Engineer: The target is a helix-turn-helix protein from Bacillota.

Target sequence: MRKYCGIIYKKARIDANLTQEQASELLPIPKRTLSAYENGVLLPSGELVCRMIEVYNAKWLWYMHLKNNDPVGKKYLPDINLGRLSANVLRLQKEMADVYKANNSLIEVACDDEISKNEEKKWNIALKEIKELMSACISLMISN

Starting minibinder sequence: GEEDEDDEDDEEDREELDNAFNAFSLYYNAKYRLETYADIDEEFKEEREEAYNEAKALYDKYAQ

Backbone model:
Amino acid sequence: MRKYCGIIYKKARIDANLTQEQASELLPIPKRTLSAYENGVLLPSGELVCRMIEVYNAKWLWYMHLKNNDPVGKKYLPDINLGRLSANVLRLQKEMADVYKANNSLIEVACDDEISKNEEKKWNIALKEIKELMSACISLMISN
Amino acid sequence: GEEDEDDEDDEEDREELDNAFNAFSLYYNAKYRLETYADIDEEFKEEREEAYNEAKALYDKYAQ
């Protein structure tokens, strides 16, 4: 029974130009176990994912592991864009400007330490912009 | 060389895997738009829901 997204581990290995045999020796784990991870039958431990990142040089793998295969990550981590470095830098600049434009709502709440009923919509818009900035930051950090 | 045949198969695997990651991006973006605009914009709600459903179906193909 496939329970997990295994393709992320396979892509990281293929991008590193390693066969399952070679990768299994470097991690190290049995080749059969590596195949189970890549087919989504078994979930690698956090410690093994860290080792995969080192062996495969896959900066993006930690986020995709949590976002696709961890219930907490699925629910709470922001969606990201696996785009080009230049596009991610431009997106970051845009998201910083959007948070700055929402700054008045943040300042008003900070001044009285309360979210009044008539401020809730503006506050939620500001939080949305902050979440978009967080997504842009993560997208840049894991870019090639 | 004969190694060119193996290179072609490797290129197809890489392309398929890259397409899977593009599907992940489409799903995350569609999900973000659905959630972000749910209580702001009623006019295009059904279009966002349809885009989300299509992106999720593609995502599920690769995520499992």
């Amino acid at each position: 029974m496939r329970k997990y997204c295994g393709i992320i581990y396979k892509k990281a290995r293929i991008d590193a130009n390693l066969t399952q045999e070679q990768a299994s020796e470097l991690l190290p784990i049995p080749k059969r176990t590596l195949s189970a991870y890549e087919n989504g039958v078994l979930l690698p431990s956090g410690e093994l994912v860290c080792r995969m990142i080192e062996v495969y040089n896959a900066k993006w793998l930690w986020y995709m592991h949590l976002k696709n295969n961890d219930p907490v990550g699925k629910k709470y981590l922001p969606d990201i864009n696996l785009g080009r470095l230049s596009a991610n830098v431009l997106r970051l600049q845009k998201e910083m400007a959007d948070v700055y434009k929402a700054n008045n709502s943040l300042i008003e709440v900070a001044c009285d330490d309360e979210i009044s009923k008539n401020e809730e919509k503006k506050w939620n818009i500001a939080l949305k912009e902050i979440k978009e900035l967080m997504s842009a930051c993560i997208s840049l950090m894991i870019s090639n | 060389g004969e190694e060119d045949e193996d290179d072609e198969d490797d290129e197809e695997d890489r392309e398929e895997l890259d397409n899977a990651f593009n599907a992940f991006s489409l799903y995350y973006n569609a999900k973000y738009r659905l959630e972000t605009y749910a209580d702001i914009d009623e006019e295009f709600k059904e279009e966002r829901e349809e885009a989300y459903n299509e992106a999720k179906a593609l995502y599920d193909k690769y995520a499992q």

Analyst: Every structure and binding outcome here is a computer prediction, and none is measured.

Engineer: The first round is Y28R. The binder's Tyr28, on its first helix, rests against the target's Lys67 and Asp79. What does arginine do?

Analyst: The modelled interface holds about level, so the starting design remains the incumbent. Arg28 keeps the contact with Asp79 and forms a salt bridge to the target's Glu132, but also approaches the target's Arg91. The attraction and repulsion may cancel.

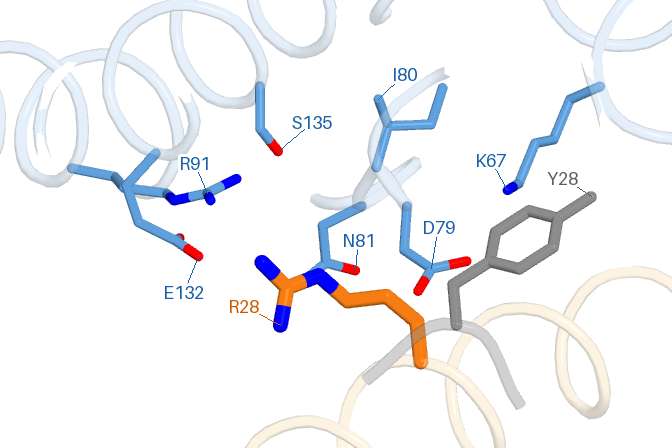
Y28R near target Lys67, Asp79, Arg91 and Glu132, with the old side chain gray, the new one orange and target residues blue. Here and below, any dashes link polar atoms that lie close in one sampled model; the text follows the consensus of the predictions, so the two can differ.

Engineer: What about Y28K, replacing that same tyrosine beside the target's Lys67 and Asp79?

Analyst: It is predicted to be damaging, and the variant has no reliable pose. Positive charge alone is an unlikely cause, since arginine is tolerated. Perhaps lysine's small amine cannot reproduce the contacts of a broad, flat group.

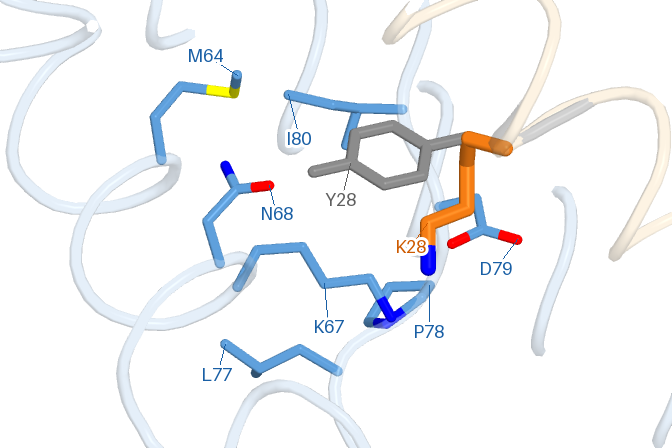
Y28K laid onto the earlier design's pose, near target Lys67, Asn68 and Asp79.

Engineer: Y28A cuts the ring that meets the target's Lys67 and Asp79 back to a methyl group. How does that fare?

Analyst: The substitution is predicted to be tolerated, and the incumbent stays. Ala28 only grazes the target's Asp79 and Ile80, and the binder shifts. Its Lys31 gains a salt bridge to Asp79 and its Tyr32 a hydrogen bond to target Lys94, while its Phe21 loses target Met64. The ring seems dispensable, possibly because other contacts compensate.

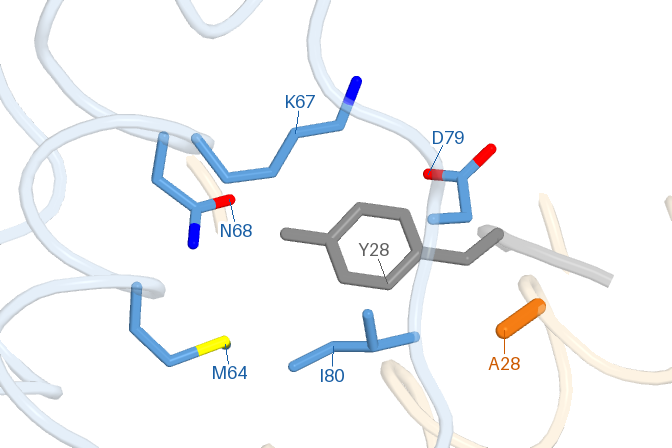
Y28A beside target Lys67, Asp79 and Ile80.

Engineer: The binder's Asp18, on the first helix, forms a salt bridge with target Lys11 but lies near the like-charged target Asp15. What happens with D18W?

Analyst: The modelled interface deteriorates. The variant cannot be placed with confidence, but losing the salt bridge and adding a bulky indole probably cost more than any relief from repulsion.

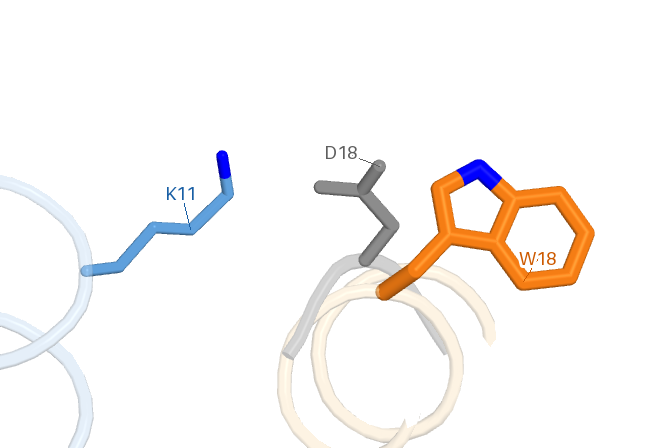
D18W beside target Lys11.

Engineer: Next door, the binder's Leu17 lies against the target's Ile7, Lys11 and Ile14. What does L17D do?

Analyst: Aspartate is predicted to be damaging, and its position is uncertain. Leucine suits the two isoleucines and the hydrocarbon stem of the lysine. A short carboxylate would likely cover less of that surface and pay a penalty for shedding water.

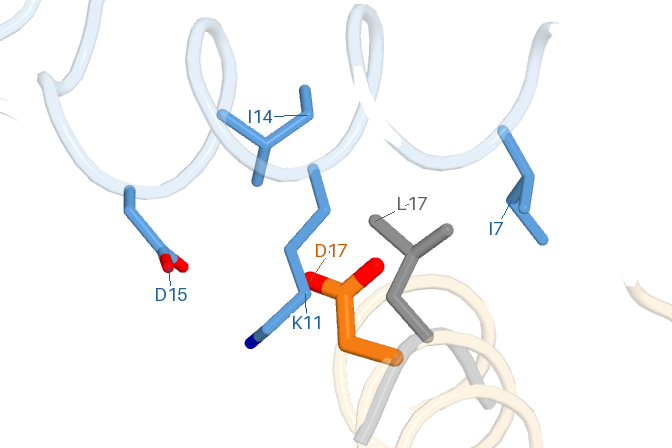
L17D laid onto the earlier design's pose, near target Ile7, Lys11, Ile14 and Asp15.

Engineer: Further along the helix, the binder's Phe24 contacts the target's Cys5, Ile7 and Met64. How about F24V?

Analyst: The modelled interface improves, and this variant becomes the incumbent. Val24 keeps only Cys5, but the binder's Ala20 and Phe21 now reach Ile7, which its Leu17 gives up. Binder Tyr32 also gains target Tyr76. The smaller side chain may let the helix settle more comfortably against the target.

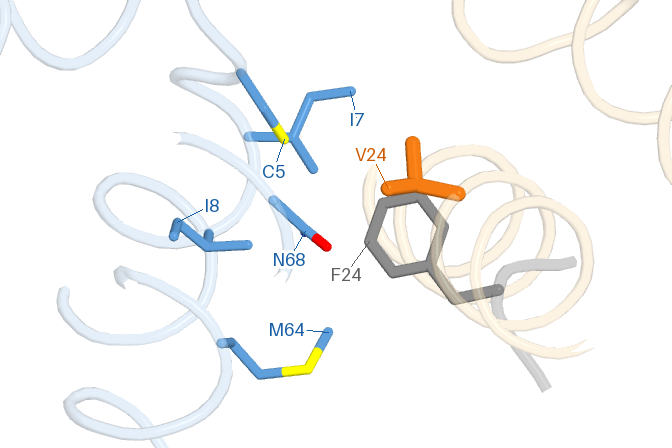
F24V near target Cys5, Ile7 and Met64.

Engineer: With Val24 carried forward, what does A20E do where the binder's Ala20 touches target Ile7?

Analyst: It is predicted to be severely damaging, and no dependable pose emerges. A methyl group fits a close approach to a hydrophobic residue, whereas glutamate probably brings too much bulk and an unpaired charge.

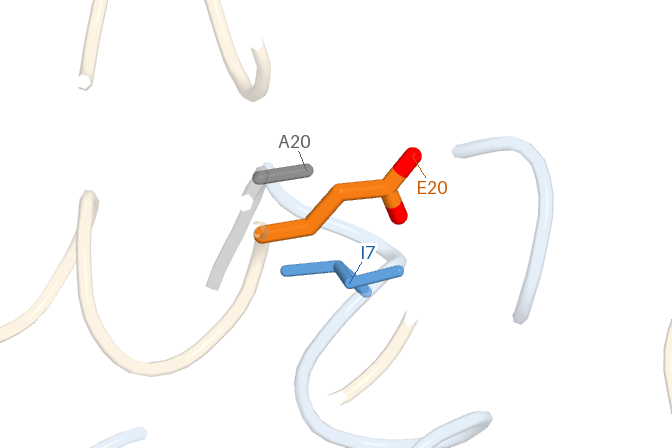
A20E beside target Ile7.

Engineer: The binder's Asn29, also on the first helix, contacts target Asp79 and hydrogen bonds to the backbone of target Ile80. What comes of N29D?

Analyst: The modelled interface deteriorates sharply, leaving the binder's placement unresolved. Aspartate has nearly the same shape but lacks the amide's hydrogen bond donor. It plausibly loses the backbone bond while setting a negative charge against Asp79.

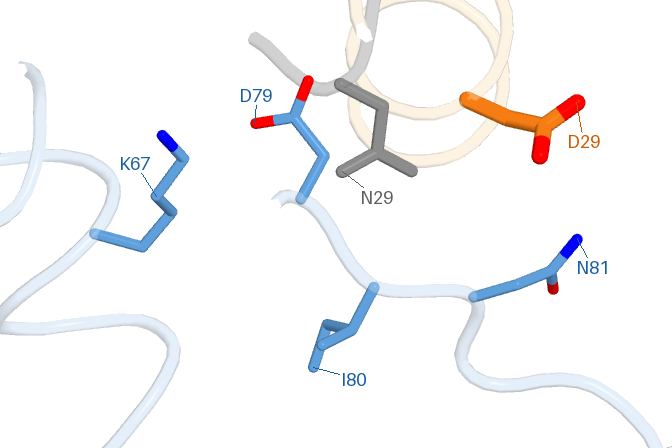
N29D near target Asp79, Ile80 and Asn81.

Engineer: One turn along, the binder's Tyr32 lies across the target's Tyr76, Leu77, Pro78 and Asp79. What is the outcome of Y32F?

Analyst: That substitution is predicted to be highly damaging, with no trustworthy pose. Only the hydroxyl is removed, so it may supply a polar interaction or help orient the ring. The tyrosine's packing contacts do not explain so large an effect.

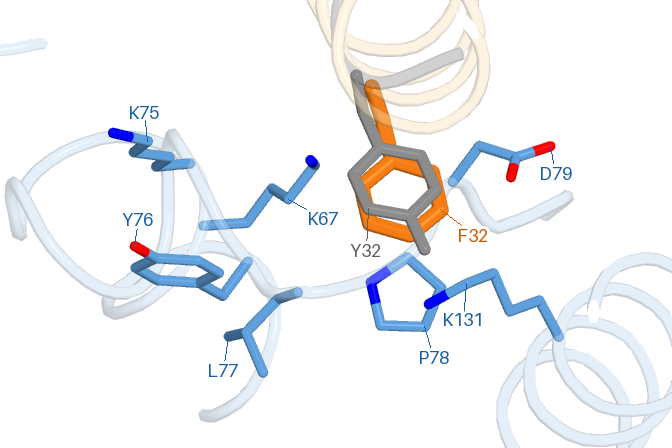
Y32F laid onto the earlier design's pose, near target Tyr76, Leu77, Pro78 and Asp79.

Engineer: In the incumbent, Leu17 touches the target's Lys10, Lys11 and Ile14. How does L17K compare?

Analyst: The modelled interface deteriorates greatly, and the new contacts cannot be assigned. A lysine here would probably be repelled by the two target lysines. With aspartate also unfavorable, the position appears to need an uncharged, hydrophobic side chain.

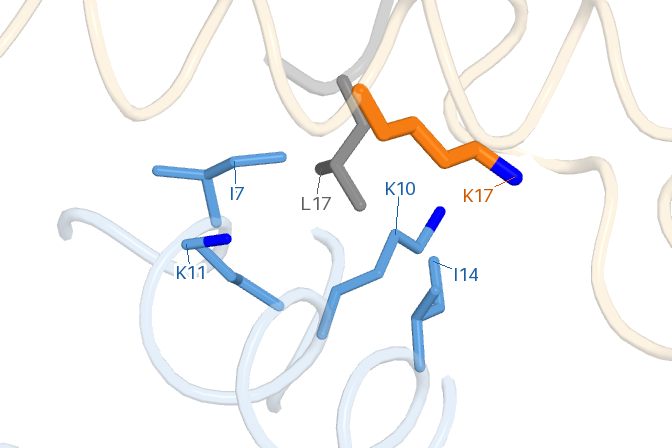
L17K near target Ile7, Lys10, Lys11 and Ile14.

Engineer: R48Y is on the binder's second helix, where Arg48 has no consistent contact with the target. What follows?

Analyst: It is predicted to be advantageous, and Tyr48 joins Val24 in the incumbent. The tyrosine just brushes target Lys128. Elsewhere, binder Asp10 gains a salt bridge to target Lys10, and binder Arg33 comes near the like-charged Lys128. Binder Arg14 moves away from target Lys11 and loses its salt bridge to target Asp15, while binder Ala20 loses target Ile7. Removing a positive charge near Lys128 may help, but these mixed changes give no clear explanation.

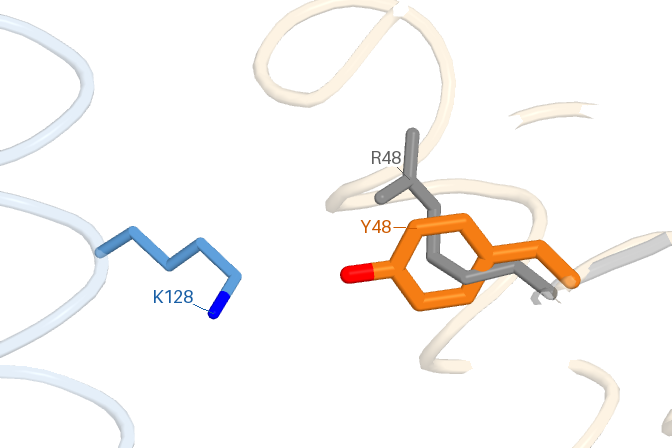
R48Y beside target Lys128.

Engineer: Asp6 sits in a loop near the binder's amino terminus, without a lasting target contact. What about D6E?

Analyst: The modelled interface is essentially unchanged, so the incumbent keeps Asp6. The longer Glu6 reaches target Gln20, while binder Asp10 loses its salt bridge to target Lys10. This looks like an exchange of peripheral contacts.

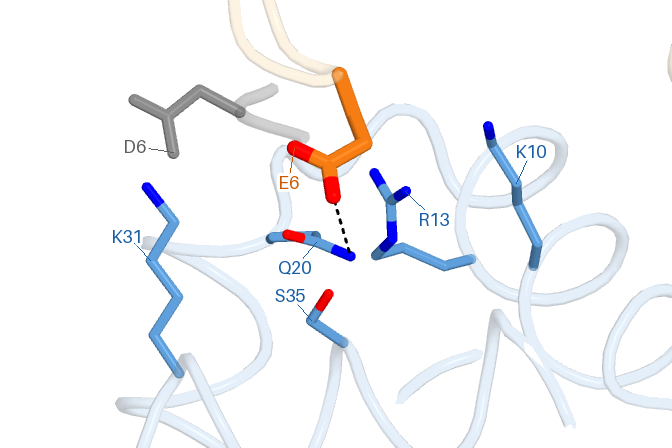
D6E with target Lys10, Arg13 and Gln20.

Engineer: N29H puts a ring in place of the binder's asparagine, which meets target Asp79 and bonds to the backbone of target Ile80. How does this round go?

Analyst: Histidine is predicted to be very damaging. His29 touches Asp79 and hydrogen bonds to it, but the bond to Ile80 is gone. Binder Tyr37 gains a hydrogen bond to target Glu132, and binder Asp10 loses target Lys10. Together with N29D, this suggests that asparagine's precise fit to the backbone matters, and that another hydrogen bond nearby is no replacement.

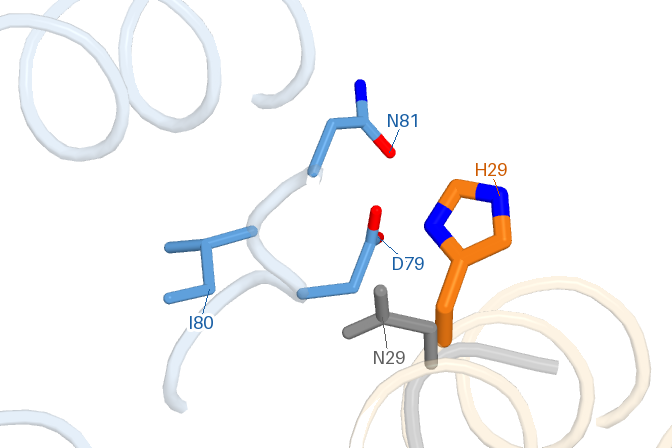
N29H beside target Asp79, Ile80 and Asn81.

Engineer: Late in the first helix, the binder's Tyr37 leans on the target's Lys128, Lys131 and Glu132. What does Y37P do?

Analyst: The modelled interface deteriorates severely, and no pose is convincing. Proline removes the broad ring that covers those long side chains, and it lacks the backbone hydrogen a helix normally uses. Lost packing and a distorted helix could both contribute.

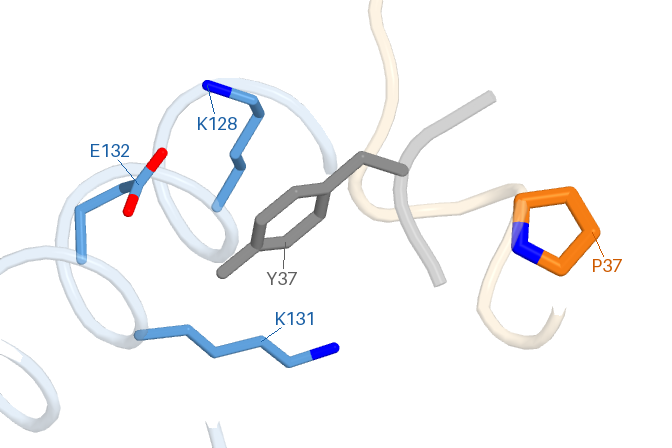
Y37P laid onto the earlier design's pose, near target Lys128, Lys131 and Glu132.

Engineer: The binder's Phe21, in the first helix, sits among the target's Ile7, Ile8, Lys11, Trp60, Met64 and Leu82. How does F21M fare?

Analyst: It is predicted to be damaging. Met21 retains Ile7, Ile8, Lys11 and Trp60 but no longer reaches Met64 or Leu82. Binder Ala20 regains Ile7, and binder Asp10 loses target Lys10. A slim, flexible chain seems to fill this hydrophobic pocket less completely than a ring.

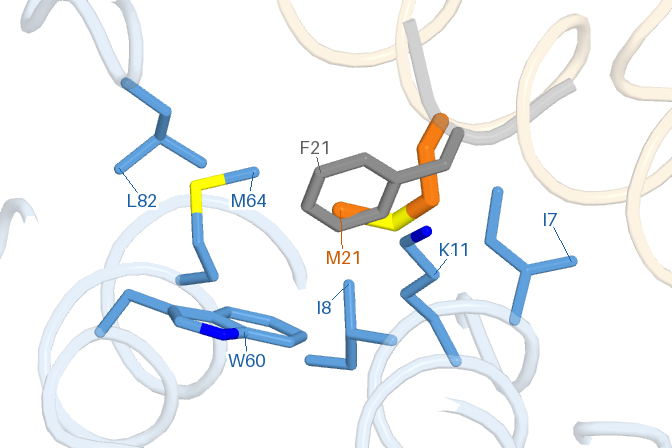
F21M among target Ile7, Ile8, Lys11, Trp60, Met64 and Leu82.

Engineer: And F21L, replacing the phenylalanine in that same pocket around target Trp60?

Analyst: Here the modelled interface deteriorates steeply, with no well-defined pose. Hydrophobicity alone appears insufficient. Leucine is shorter and branched, so it may miss surfaces that methionine can still reach.

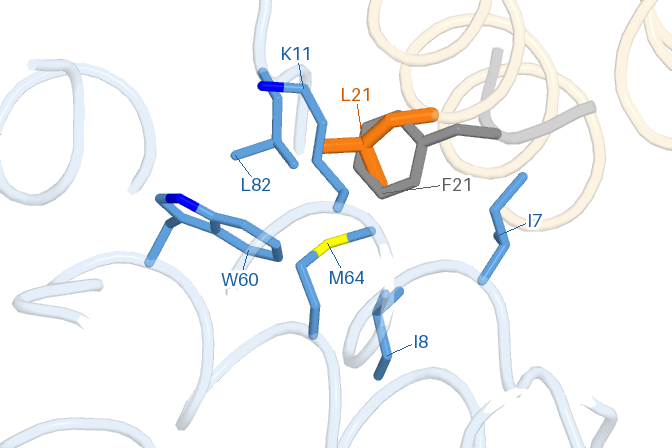
F21L among target Ile7, Ile8, Lys11, Trp60, Met64 and Leu82.

Engineer: In the present incumbent, Tyr28 rests against the target's Asn68 and Lys74. What happens with Y28S?

Analyst: Serine is predicted to be advantageous and is carried forward. Ser28 makes only glancing contact with the target's Lys67 and Asn68. Binder Ala20 returns to target Ile7, while binder Asp10 loses its salt bridge to target Lys10. A small polar group may suit these polar neighbors and let the helix seat better. Alanine was merely tolerated, but in the starting design, so the effect of the hydroxyl cannot be separated from that of the background.

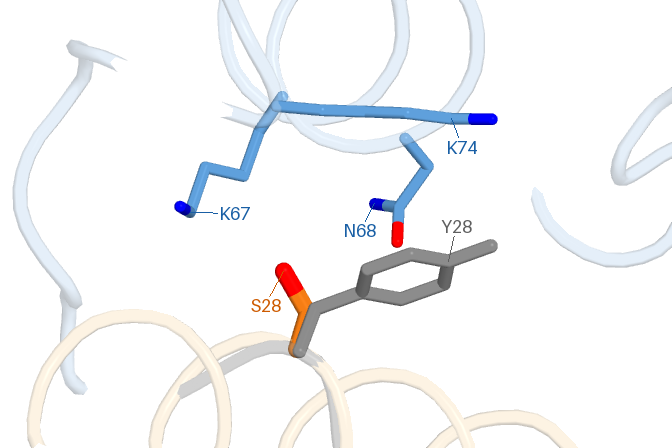
Y28S near target Lys67, Asn68 and Lys74.

Engineer: The binder's Asp7, in the amino-terminal loop, has no persistent partner on the target. What does D7A do?

Analyst: The modelled interface stays much the same, and the incumbent is retained. Ala7 finds no regular partner either, which suggests that this position lies outside the interface.

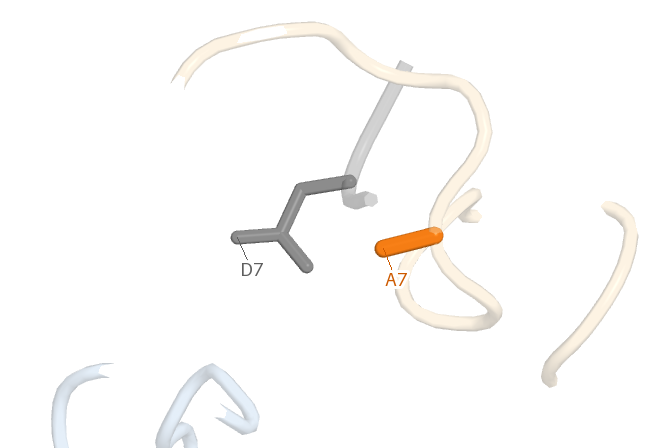
D7A with the old binder laid onto the new pose and no target residue close enough to be drawn.

Engineer: Which design ranks highest overall?

Analyst: The one carrying F24V, R48Y and Y28S. Its modelled interface improves greatly on that of the starting design and is predicted with confidence.

Final sequence: GEEDEDDEDDEEDREELDNAFNAVSLYSNAKYRLETYADIDEEFKEEYEEAYNEAKALYDKYAQ

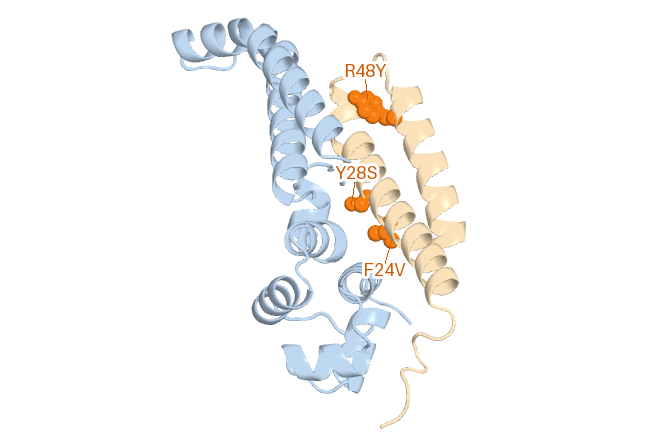
The whole final complex, with the target pale blue, the binder pale orange and the side chains that differ from the start as orange spheres.

Engineer: What does this target want from a binder?

Analyst: The predictions favor one long helix carrying two groups of contacts. In the first, the binder needs an aromatic Phe21 in the pocket around target Trp60, Met64 and Leu82, and a hydrophobic Leu17 against target Ile14. An acidic Asp18 on the binder pairs with target Lys11. Beside these, the binder's compact Ala20 and Val24 appear to allow a close fit.

In the second group, the predictions favor the amide of binder Asn29 at the backbone of target Ile80, and binder Tyr32, with its hydroxyl, across target Tyr76 to Asp79. Binder Tyr37 covers target Lys128, Lys131 and Glu132, although a comparison with proline alone cannot show that its ring is essential. The binder's position 28 does best with a small serine, and its position 48 prefers tyrosine to arginine, while the substitutions at loop positions 6 and 7 matter little.

The predictions argue against charge at binder position 17, tryptophan at 18, glutamate at 20, aliphatic replacements at 21, lysine at 28 and proline at 37. They also discourage assuming that a similar shape is enough, since N29D and Y32F are tiny chemical changes with large predicted costs.